# Shaping a nanobody against the Volvox sexual inducer

The target is the sexual inducer glycoprotein of the green alga Volvox carteri. The site combines strands, neighboring loops and a short stretch of helix, with nonpolar side chains lying among polar and charged ones.

Target sequence: SLLAVCLVFMAVGLCTGQIVDVKFPSCRCERELTPFAIKSAATQLTSRNPGVVNLYCFEIGIVNSGSGACYTEPASQNLSKVSVYAQAAQRDRLSAFGVLLAGAPVSNMTYLTPRWDSLNMTTISNLNFSKTQANGTRICLELFKPTTINEFCEREGASGSFCWVALFNDNNCVPPNSTVVISKRLCCPRFQSFLSP

Starting nanobody: EVQLVESGGGLVQPGGSLTLSCAASGSTFTFNYMAWYRQAPGKKRELVAGILKSGTAFYMDSVKGRFTISRDNAKNSVYLQMNSLRAEDTAVYYCAAFYPGPDSRVYWGQGTLVTVSS

Modelled complex:
Amino acid sequence: SLLAVCLVFMAVGLCTGQIVDVKFPSCRCERELTPFAIKSAATQLTSRNPGVVNLYCFEIGIVNSGSGACYTEPASQNLSKVSVYAQAAQRDRLSAFGVLLAGAPVSNMTYLTPRWDSLNMTTISNLNFSKTQANGTRICLELFKPTTINEFCEREGASGSFCWVALFNDNNCVPPNSTVVISKRLCCPRFQSFLSP
Amino acid sequence: EVQLVESGGGLVQPGGSLTLSCAASGSTFTFNYMAWYRQAPGKKRELVAGILKSGTAFYMDSVKGRFTISRDNAKNSVYLQMNSLRAEDTAVYYCAAFYPGPDSRVYWGQGTLVTVSS
């Protein structure tokens, strides 16, 4: 692990001890688990227009048991919003968000116009999915060819073929530096989802 | 009905130049993506160059530096300036336009023949 490598190099001064903490999601919210998670394996599917767009999907799973404030929070029993960490320079490459309910073929995908909560955070909101509706549902990025998910997603220099995806119990993005008092606990766990063969 | 009409194809000597034009009619919106594809006999249709509404352009490797794609959003038109033409550029060139969404489809022109021959 990165921590183990850091400990080995401390004696020679090569390890500065810094693990890059990505700035995602850029909303005021706690990153502790809720009942919703993104599976570690992302998939590429064949789009309805394969000569023009690539289609990459992230699958929602359910954490069936847990404790903690975000897990038990009443607002966290439904999924409100999903965000993907994207490179600002690649924003125009995103053709659409897609929502594929569990078991649905690509022909039945619901298409949504991309929304951007920030230069680096593309978002689909107002999902209001129960655990049953969310389980197995895939959230998909439709990217104009030749753009791939590796070129699109922001990783702040980390190696590998993955995207950061965040799941929210609230539709709004309260600014990180806001002092506004909010009665519900805002929760936004984030996950790495890897494109693999 | 949306219709794409290409023009500018013809016979040209190696090293020569051509400008292809394509105008879309029957649309009330600006297409998010317009592109030129080509198809040589017995081969699959391939993307030559594409351009987004933003002006961001993409090119296949074999045409980089020789071809330039541009568009006029107000006219829903796309252009391909082809310089330093080679025999392997001989193909039928097709204009394409794409509008995303639940009823998304690719609109295609009828094609214009480009022949590069001495």

Numbering runs sequentially along each chain, not by an antibody scheme. In the starting model, all three binding loops (CDR1, CDR2 and CDR3) meet target Phe144. CDR2 also reaches the target's helical Asp92 and Arg93, while CDR3 lies against the target loop carrying Arg48, Asn49 and Val52.

All structures and effects described here come from computation, not from experiment. Each variant is built on the best design so far, called the reference, and compared with it. Edited residues always belong to the binder.

## Around target Phe144 and Ser95

The first variant changes Tyr33 to Gln in CDR1 and Phe58 to Gln in CDR2. The tyrosine rests on target Val52 and Phe144, the phenylalanine on target Arg93 and Pro146. Predicted affinity falls sharply, and no reliable pose emerges. Replacing both rings with flexible amides probably removes too much packing, though their effects cannot be separated.

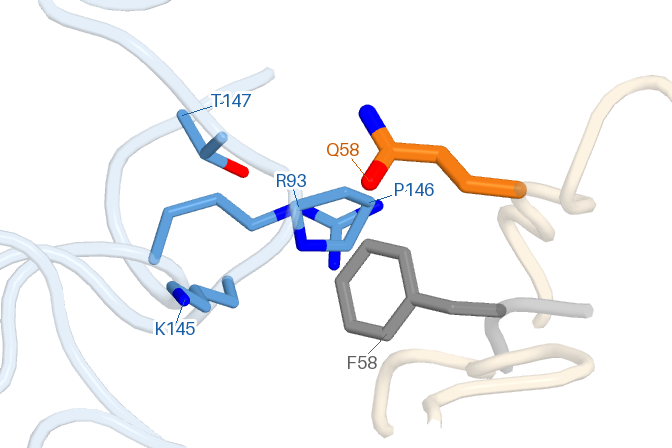
Phe58 to Gln, with the old side chain gray, the new one orange, and target Arg93, Lys145, Pro146 and Thr147 blue. Only one of the repeated predictions is pictured each time, with dashes for its possible hydrogen bonds; the text goes by what most predictions agree on, which may be fewer bonds.

In CDR3, Pro100 to Ala alters a residue lying against target Ser95. The predicted effect is probably negative, so the reference stays. Alanine keeps that contact and binder Gly101 gains backbone hydrogen bonds to target Arg48 and Ser95, so the contacts do not explain a loss.

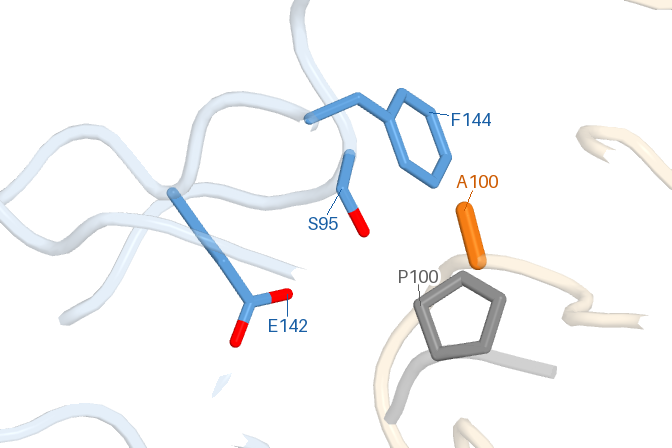
Pro100 to Ala, with target Ser95, Glu142 and Phe144.

The next variant combines Pro100 to Ala with Asn32 to Asp and Arg105 to Lys. The proline sits on target Ser95, while the asparagine only grazes target Phe144 and the arginine target Asn49. Predicted affinity rises slightly, and all three edits are carried forward. Ala100 and Asp32 keep similar contacts, and Lys105 has no lasting partner. Binder Gly101 and Ser104 gain hydrogen bonds to target Arg48, and binder Pro102 reaches target Leu112. CDR3 may settle more closely, but no single edit can take the credit.

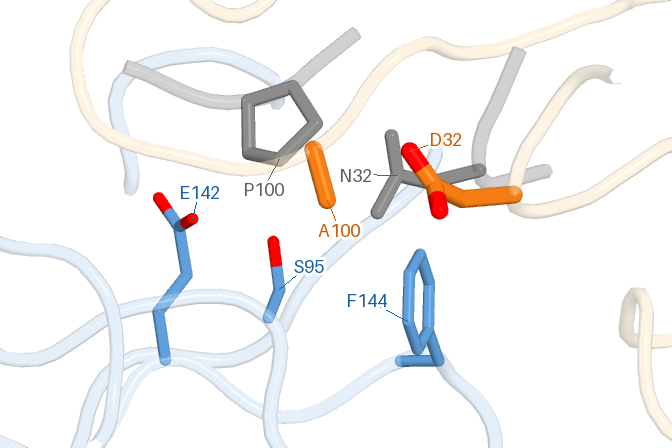
Pro100 to Ala and Asn32 to Asp, with target Ser95, Glu142 and Phe144.

Phe98 to Tyr adds a hydroxyl to a CDR3 ring that contacts target Asn49, Val52 and Phe144. Predicted affinity increases, and Tyr98 joins the reference. It keeps those contacts, adds target Val53, and hydrogen-bonds to target Asn49 and Glu142. Tyrosine likely suits this spot because its ring covers the nonpolar surface while its hydroxyl serves the polar rim.

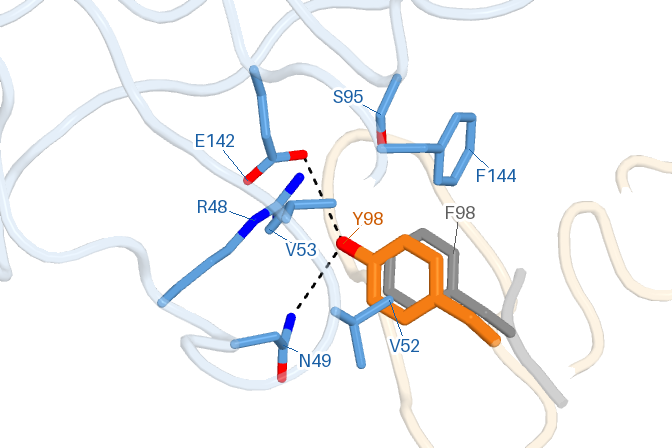
Phe98 to Tyr among target Asn49, Val52, Val53, Glu142 and Phe144.

Asp103 to Asn removes a negative charge from a residue that brushes target Arg48. Predicted affinity is essentially unchanged, and the edit is not kept. Asparagine is just as peripheral, although binder framework residue Leu47 gains contact with target Pro146.

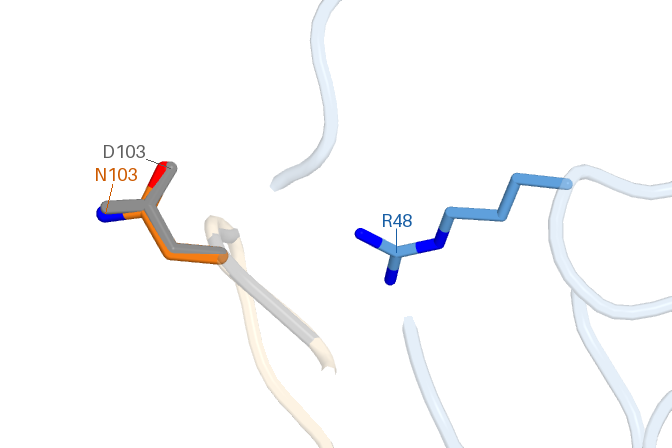
Asp103 to Asn beside target Arg48.

## Where CDR1 meets the target

Tyr33 to Leu is paired with Ala100 to Phe. The tyrosine contacts target Val52 and Phe144 and now hydrogen-bonds to the backbone of target Lys145, while the alanine touches target Ser95. The pair is predicted to weaken binding greatly, leaving no trustworthy model of the complex. One possibility is that a phenyl ring cannot fit where a methyl group sat.

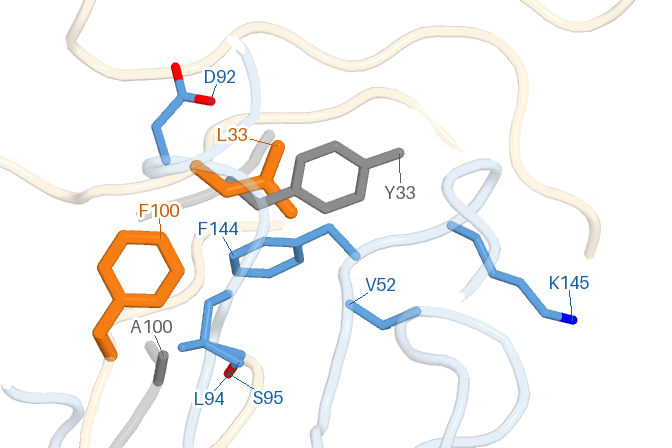
Tyr33 to Leu and Ala100 to Phe, with target Val52, Ser95, Phe144 and Lys145.

Another variant makes three edits: Tyr33 to Asp, Ala57 to Thr and Lys105 to Arg. Of the old residues, only the tyrosine steadily engages the target, at Val52, Phe144 and Lys145. The predicted effect is strongly negative, and the nanobody's placement becomes uncertain. A carboxylate facing nonpolar side chains is a plausible cause, though it is not tested alone.

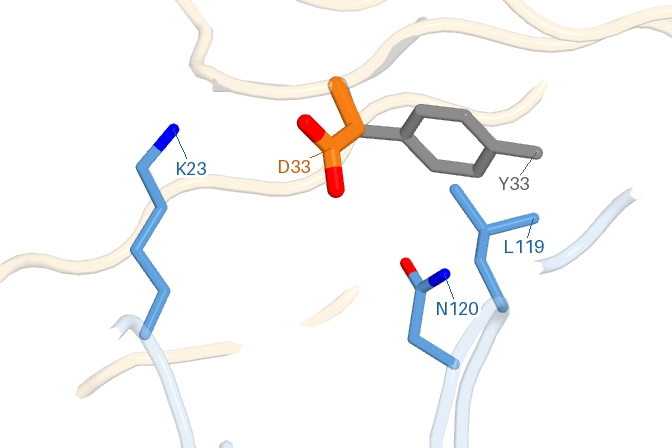
Tyr33 to Asp, with the old binder overlaid on the new pose near target Lys23, Leu119 and Asn120.

Tyr33 to Leu and Ala57 to Thr now come together, replacing the same ring on target Val52 and Phe144 and an alanine with no stable contact. Predicted affinity rises, and both edits enter the reference. Leu33 retains only target Phe144, Thr57 finds no steady partner, and binder Ser54 gains packing against target Asp92. Position 33 therefore need not be aromatic, and nonpolar contact may be enough. This also points toward Phe100 as the problem in the earlier leucine variant.

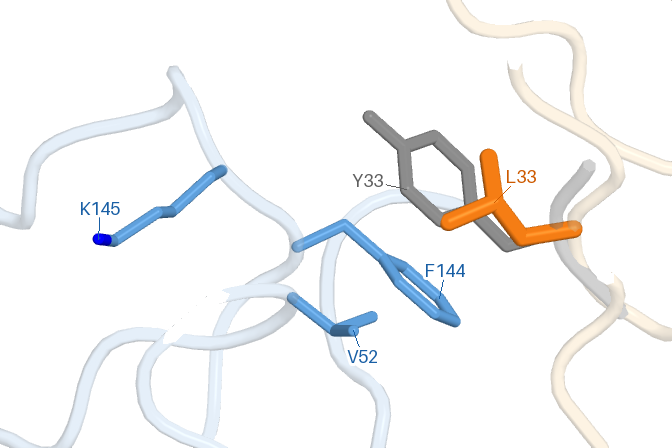
Tyr33 to Leu, with target Val52, Phe144 and Lys145.

## CDR3 along target Arg48 and Asn49

Ser104 to Gln lengthens a residue that hydrogen-bonds to target Arg48 and Asn49. Predicted affinity decreases steeply. Glutamine bonds to target Asn49 and Ser95 but no longer to Arg48, and binder Tyr98 loses its hold on target Asn49. The longer side chain seems to disrupt a network that serine fits.

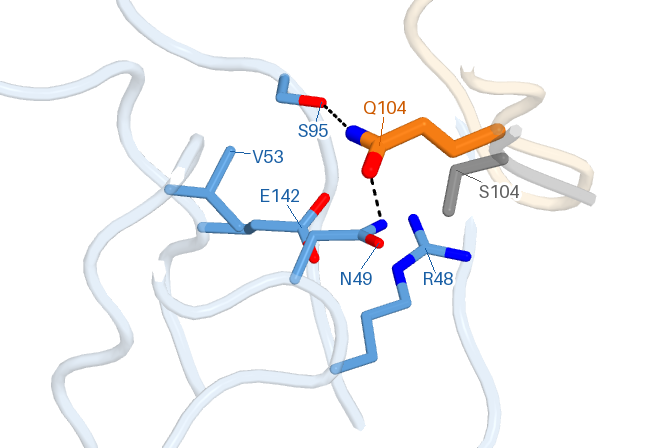
Ser104 to Gln, with target Arg48, Asn49 and Ser95.

Tyr98 to His, Gly101 to Leu and Ser104 to Glu are tried together. All three old residues hydrogen-bond to target Arg48 or Asn49, and the tyrosine also covers target Val52, Val53 and Phe144. Predicted affinity falls far below the reference, with no dependable pose. Disturbing packing and hydrogen bonds at once may be responsible.

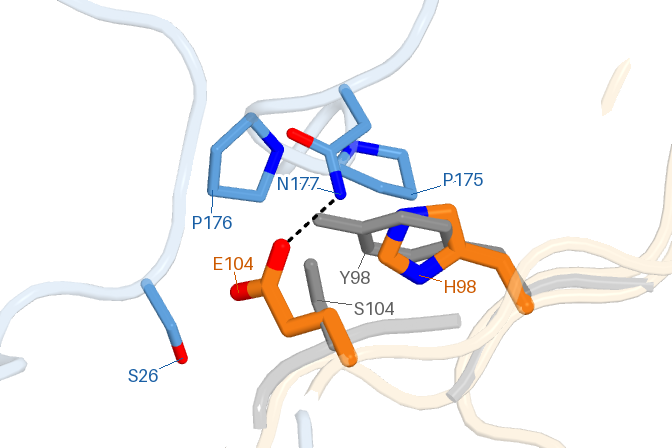
Tyr98 to His and Ser104 to Glu, with the old binder overlaid on the new pose near target Ser26, Pro175, Pro176 and Asn177.

Gly101 to Glu puts an acidic side chain on a residue whose backbone bonds to target Arg48. The predicted effect is large and negative. That bond survives, but no salt bridge forms, and binder Tyr98 and Ser104 lose their hydrogen bonds to the target loop. Glycine probably permits a loop shape that a side chain disturbs.

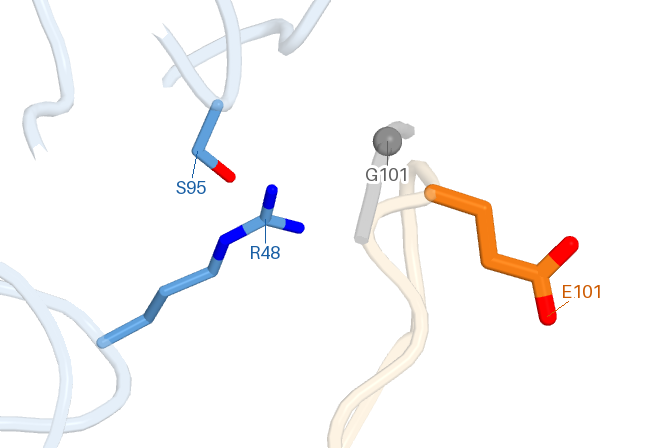
Gly101 to Glu, with target Arg48 and Ser95.

Leu33 to Tyr and Ala100 to Pro restore two starting residues, alongside Tyr98 to Ala. The leucine touches target Phe144, the alanine skims target Ser95 and Phe144, and Tyr98 spans target Asn49, Val52, Val53 and Phe144. This variant is predicted to weaken binding severely. Both restored residues contact the target, but Ala98 hardly reaches target Val52, and binder Ser104 loses its hydrogen bonds. The missing ring at position 98 is the likeliest cause.

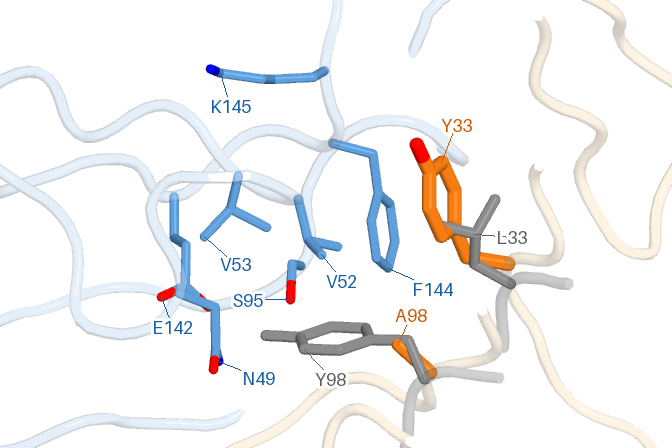
Tyr98 to Ala and Leu33 to Tyr, with target Asn49, Val52, Val53 and Phe144.

## The target helix and the edges of the site

In CDR2, Thr56 to Asp replaces a hydrogen-bond partner of target Asp92. Predicted affinity decreases. Aspartate forms a salt bridge with target Arg93, but target Asp92 loses both that hydrogen bond and its packing with binder Ser54. The new charge pair may not repay the cost of placing one acid near another.

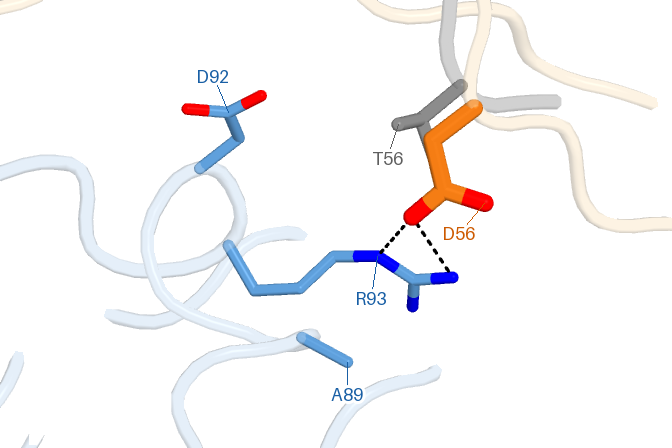
Thr56 to Asp, with target Ala89, Asp92 and Arg93.

Val106 to Phe enlarges a CDR3 residue nestled against target Asn49 and Val52. Predicted affinity falls a long way. The ring retains only target Val52, while binder Tyr98 loses target Val53 and binder Ser104 its bond to target Arg48. The extra bulk probably displaces its neighbors.

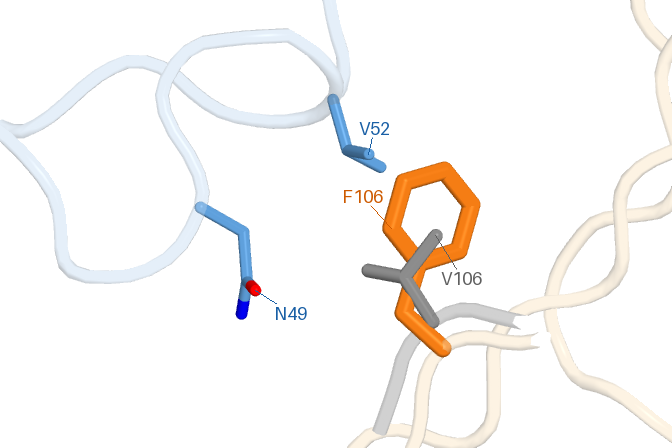
Val106 to Phe, with target Asn49 and Val52.

Asp103 to Asn returns on the current reference, where the aspartate still only skims target Arg48. This time predicted affinity increases slightly, and the edit is kept. The contacts are unchanged and offer no explanation.

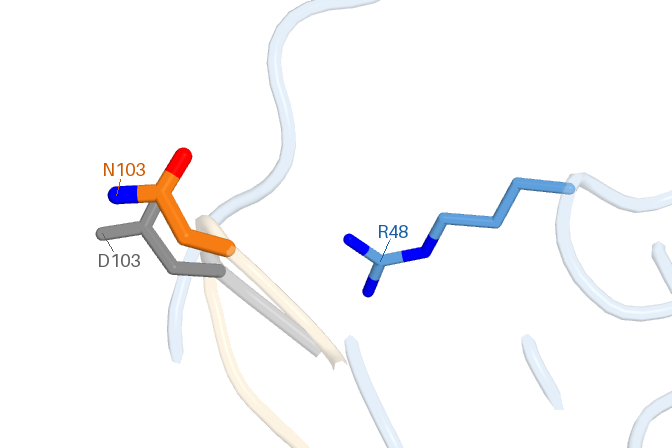
Asp103 to Asn near target Arg48.

Phe29 to Ser replaces a CDR1 ring that has no persistent contact with the target. The predicted effect is positive, and this variant becomes the reference. Serine makes no steady contact either, but binder Gly101 gains a backbone-to-backbone hydrogen bond with target Ser95, and binder Pro102 reaches target Thr113. The benefit appears indirect, perhaps through how the loops settle together.

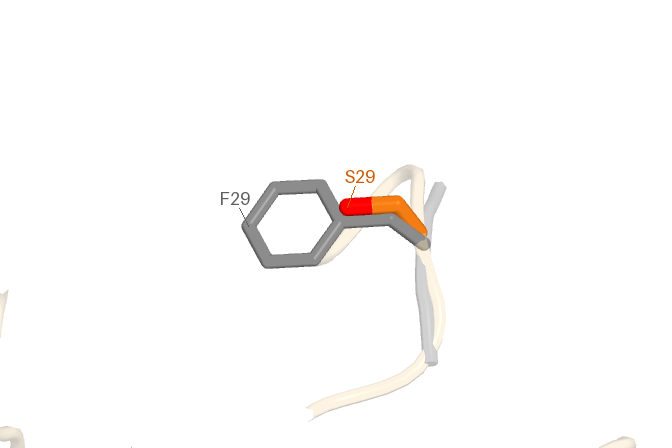
Phe29 to Ser, with no target residue near enough to draw.

## CDR3 against the target strands

Gly101 to Trp comes with Pro102 to Tyr. Both old residues bond through their backbones to target Arg48. The glycine also bonds to target Ser95, and the proline lies on target Tyr111, Leu112 and Thr113. Predicted affinity decreases sharply. Trp101 merely grazes target Arg48 and Thr113, and Tyr102 holds no stable contact, suggesting that the large rings cannot follow the path of the compact pair.

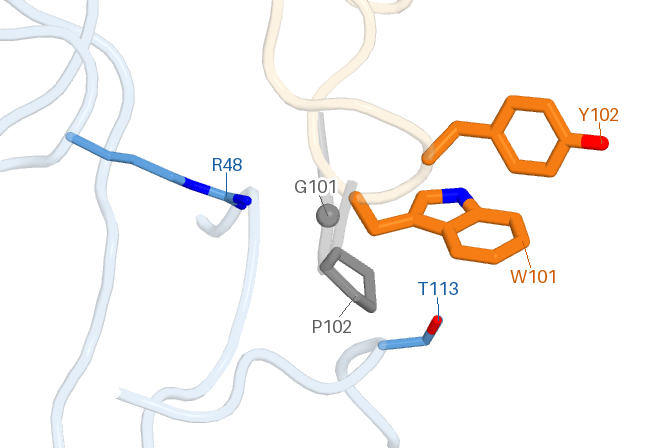
Gly101 to Trp and Pro102 to Tyr, with the old binder overlaid on the new pose near target Arg48 and Thr113.

Tyr98 to Asp exchanges the residue that bonds to target Asn49 and covers target Val52, Val53 and Phe144. The edit is predicted to weaken binding greatly, and no convincing pose remains. A short, charged side chain presumably cannot replace a ring on this largely nonpolar patch.

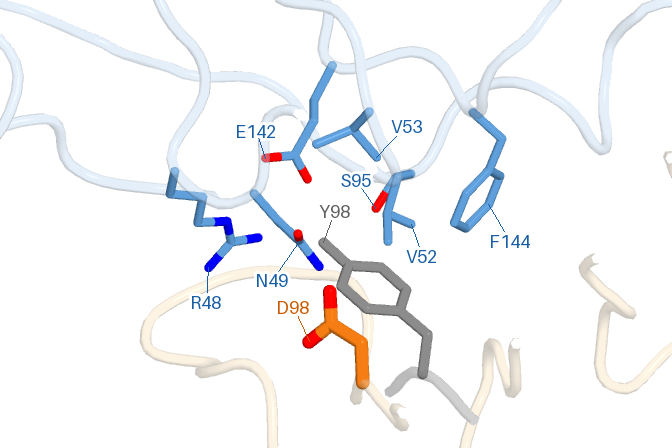
Tyr98 to Asp, with target Asn49, Val52, Val53, Glu142 and Phe144.

## The whole interface

The best design carries Phe29 to Ser, Asn32 to Asp, Tyr33 to Leu, Ala57 to Thr, Phe98 to Tyr, Pro100 to Ala, Asp103 to Asn and Arg105 to Lys. Its predicted affinity is far above that of the start, and its interface is modelled with confidence.

Final nanobody: EVQLVESGGGLVQPGGSLTLSCAASGSTSTFDLMAWYRQAPGKKRELVAGILKSGTTFYMDSVKGRFTISRDNAKNSVYLQMNSLRAEDTAVYYCAAYYAGPNSKVYWGQGTLVTVSS

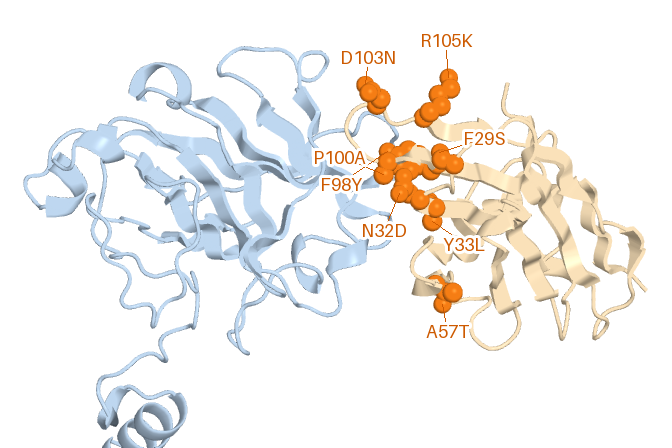
The final complex, with the target pale blue, the binder pale orange and the changed side chains as orange spheres.

The predictions favor an aromatic ring at binder position 98, preferably tyrosine, which covers target Val52, Val53 and Phe144 while bonding to target Asn49. Nearby they favor compact CDR3 residues: Ala100 by target Ser95, Gly101 and Pro102 offering their backbones to target Arg48, Ser104 bonding to target Arg48 and Asn49, and Val106 against target Val52.

Elsewhere, the favored binder places a hydrophobic residue such as Leu33 on target Phe144, the neutral hydroxyls of Ser54 and Thr56 at target Asp92, and Phe58 on target Arg93 and Pro146. Away from the contact surface, serine is preferred to phenylalanine at position 29. The models argue against added bulk along this stretch of CDR3, loss of the ring at 98, and acidic residues at 56, 98 or 101, even where a target arginine lies close by.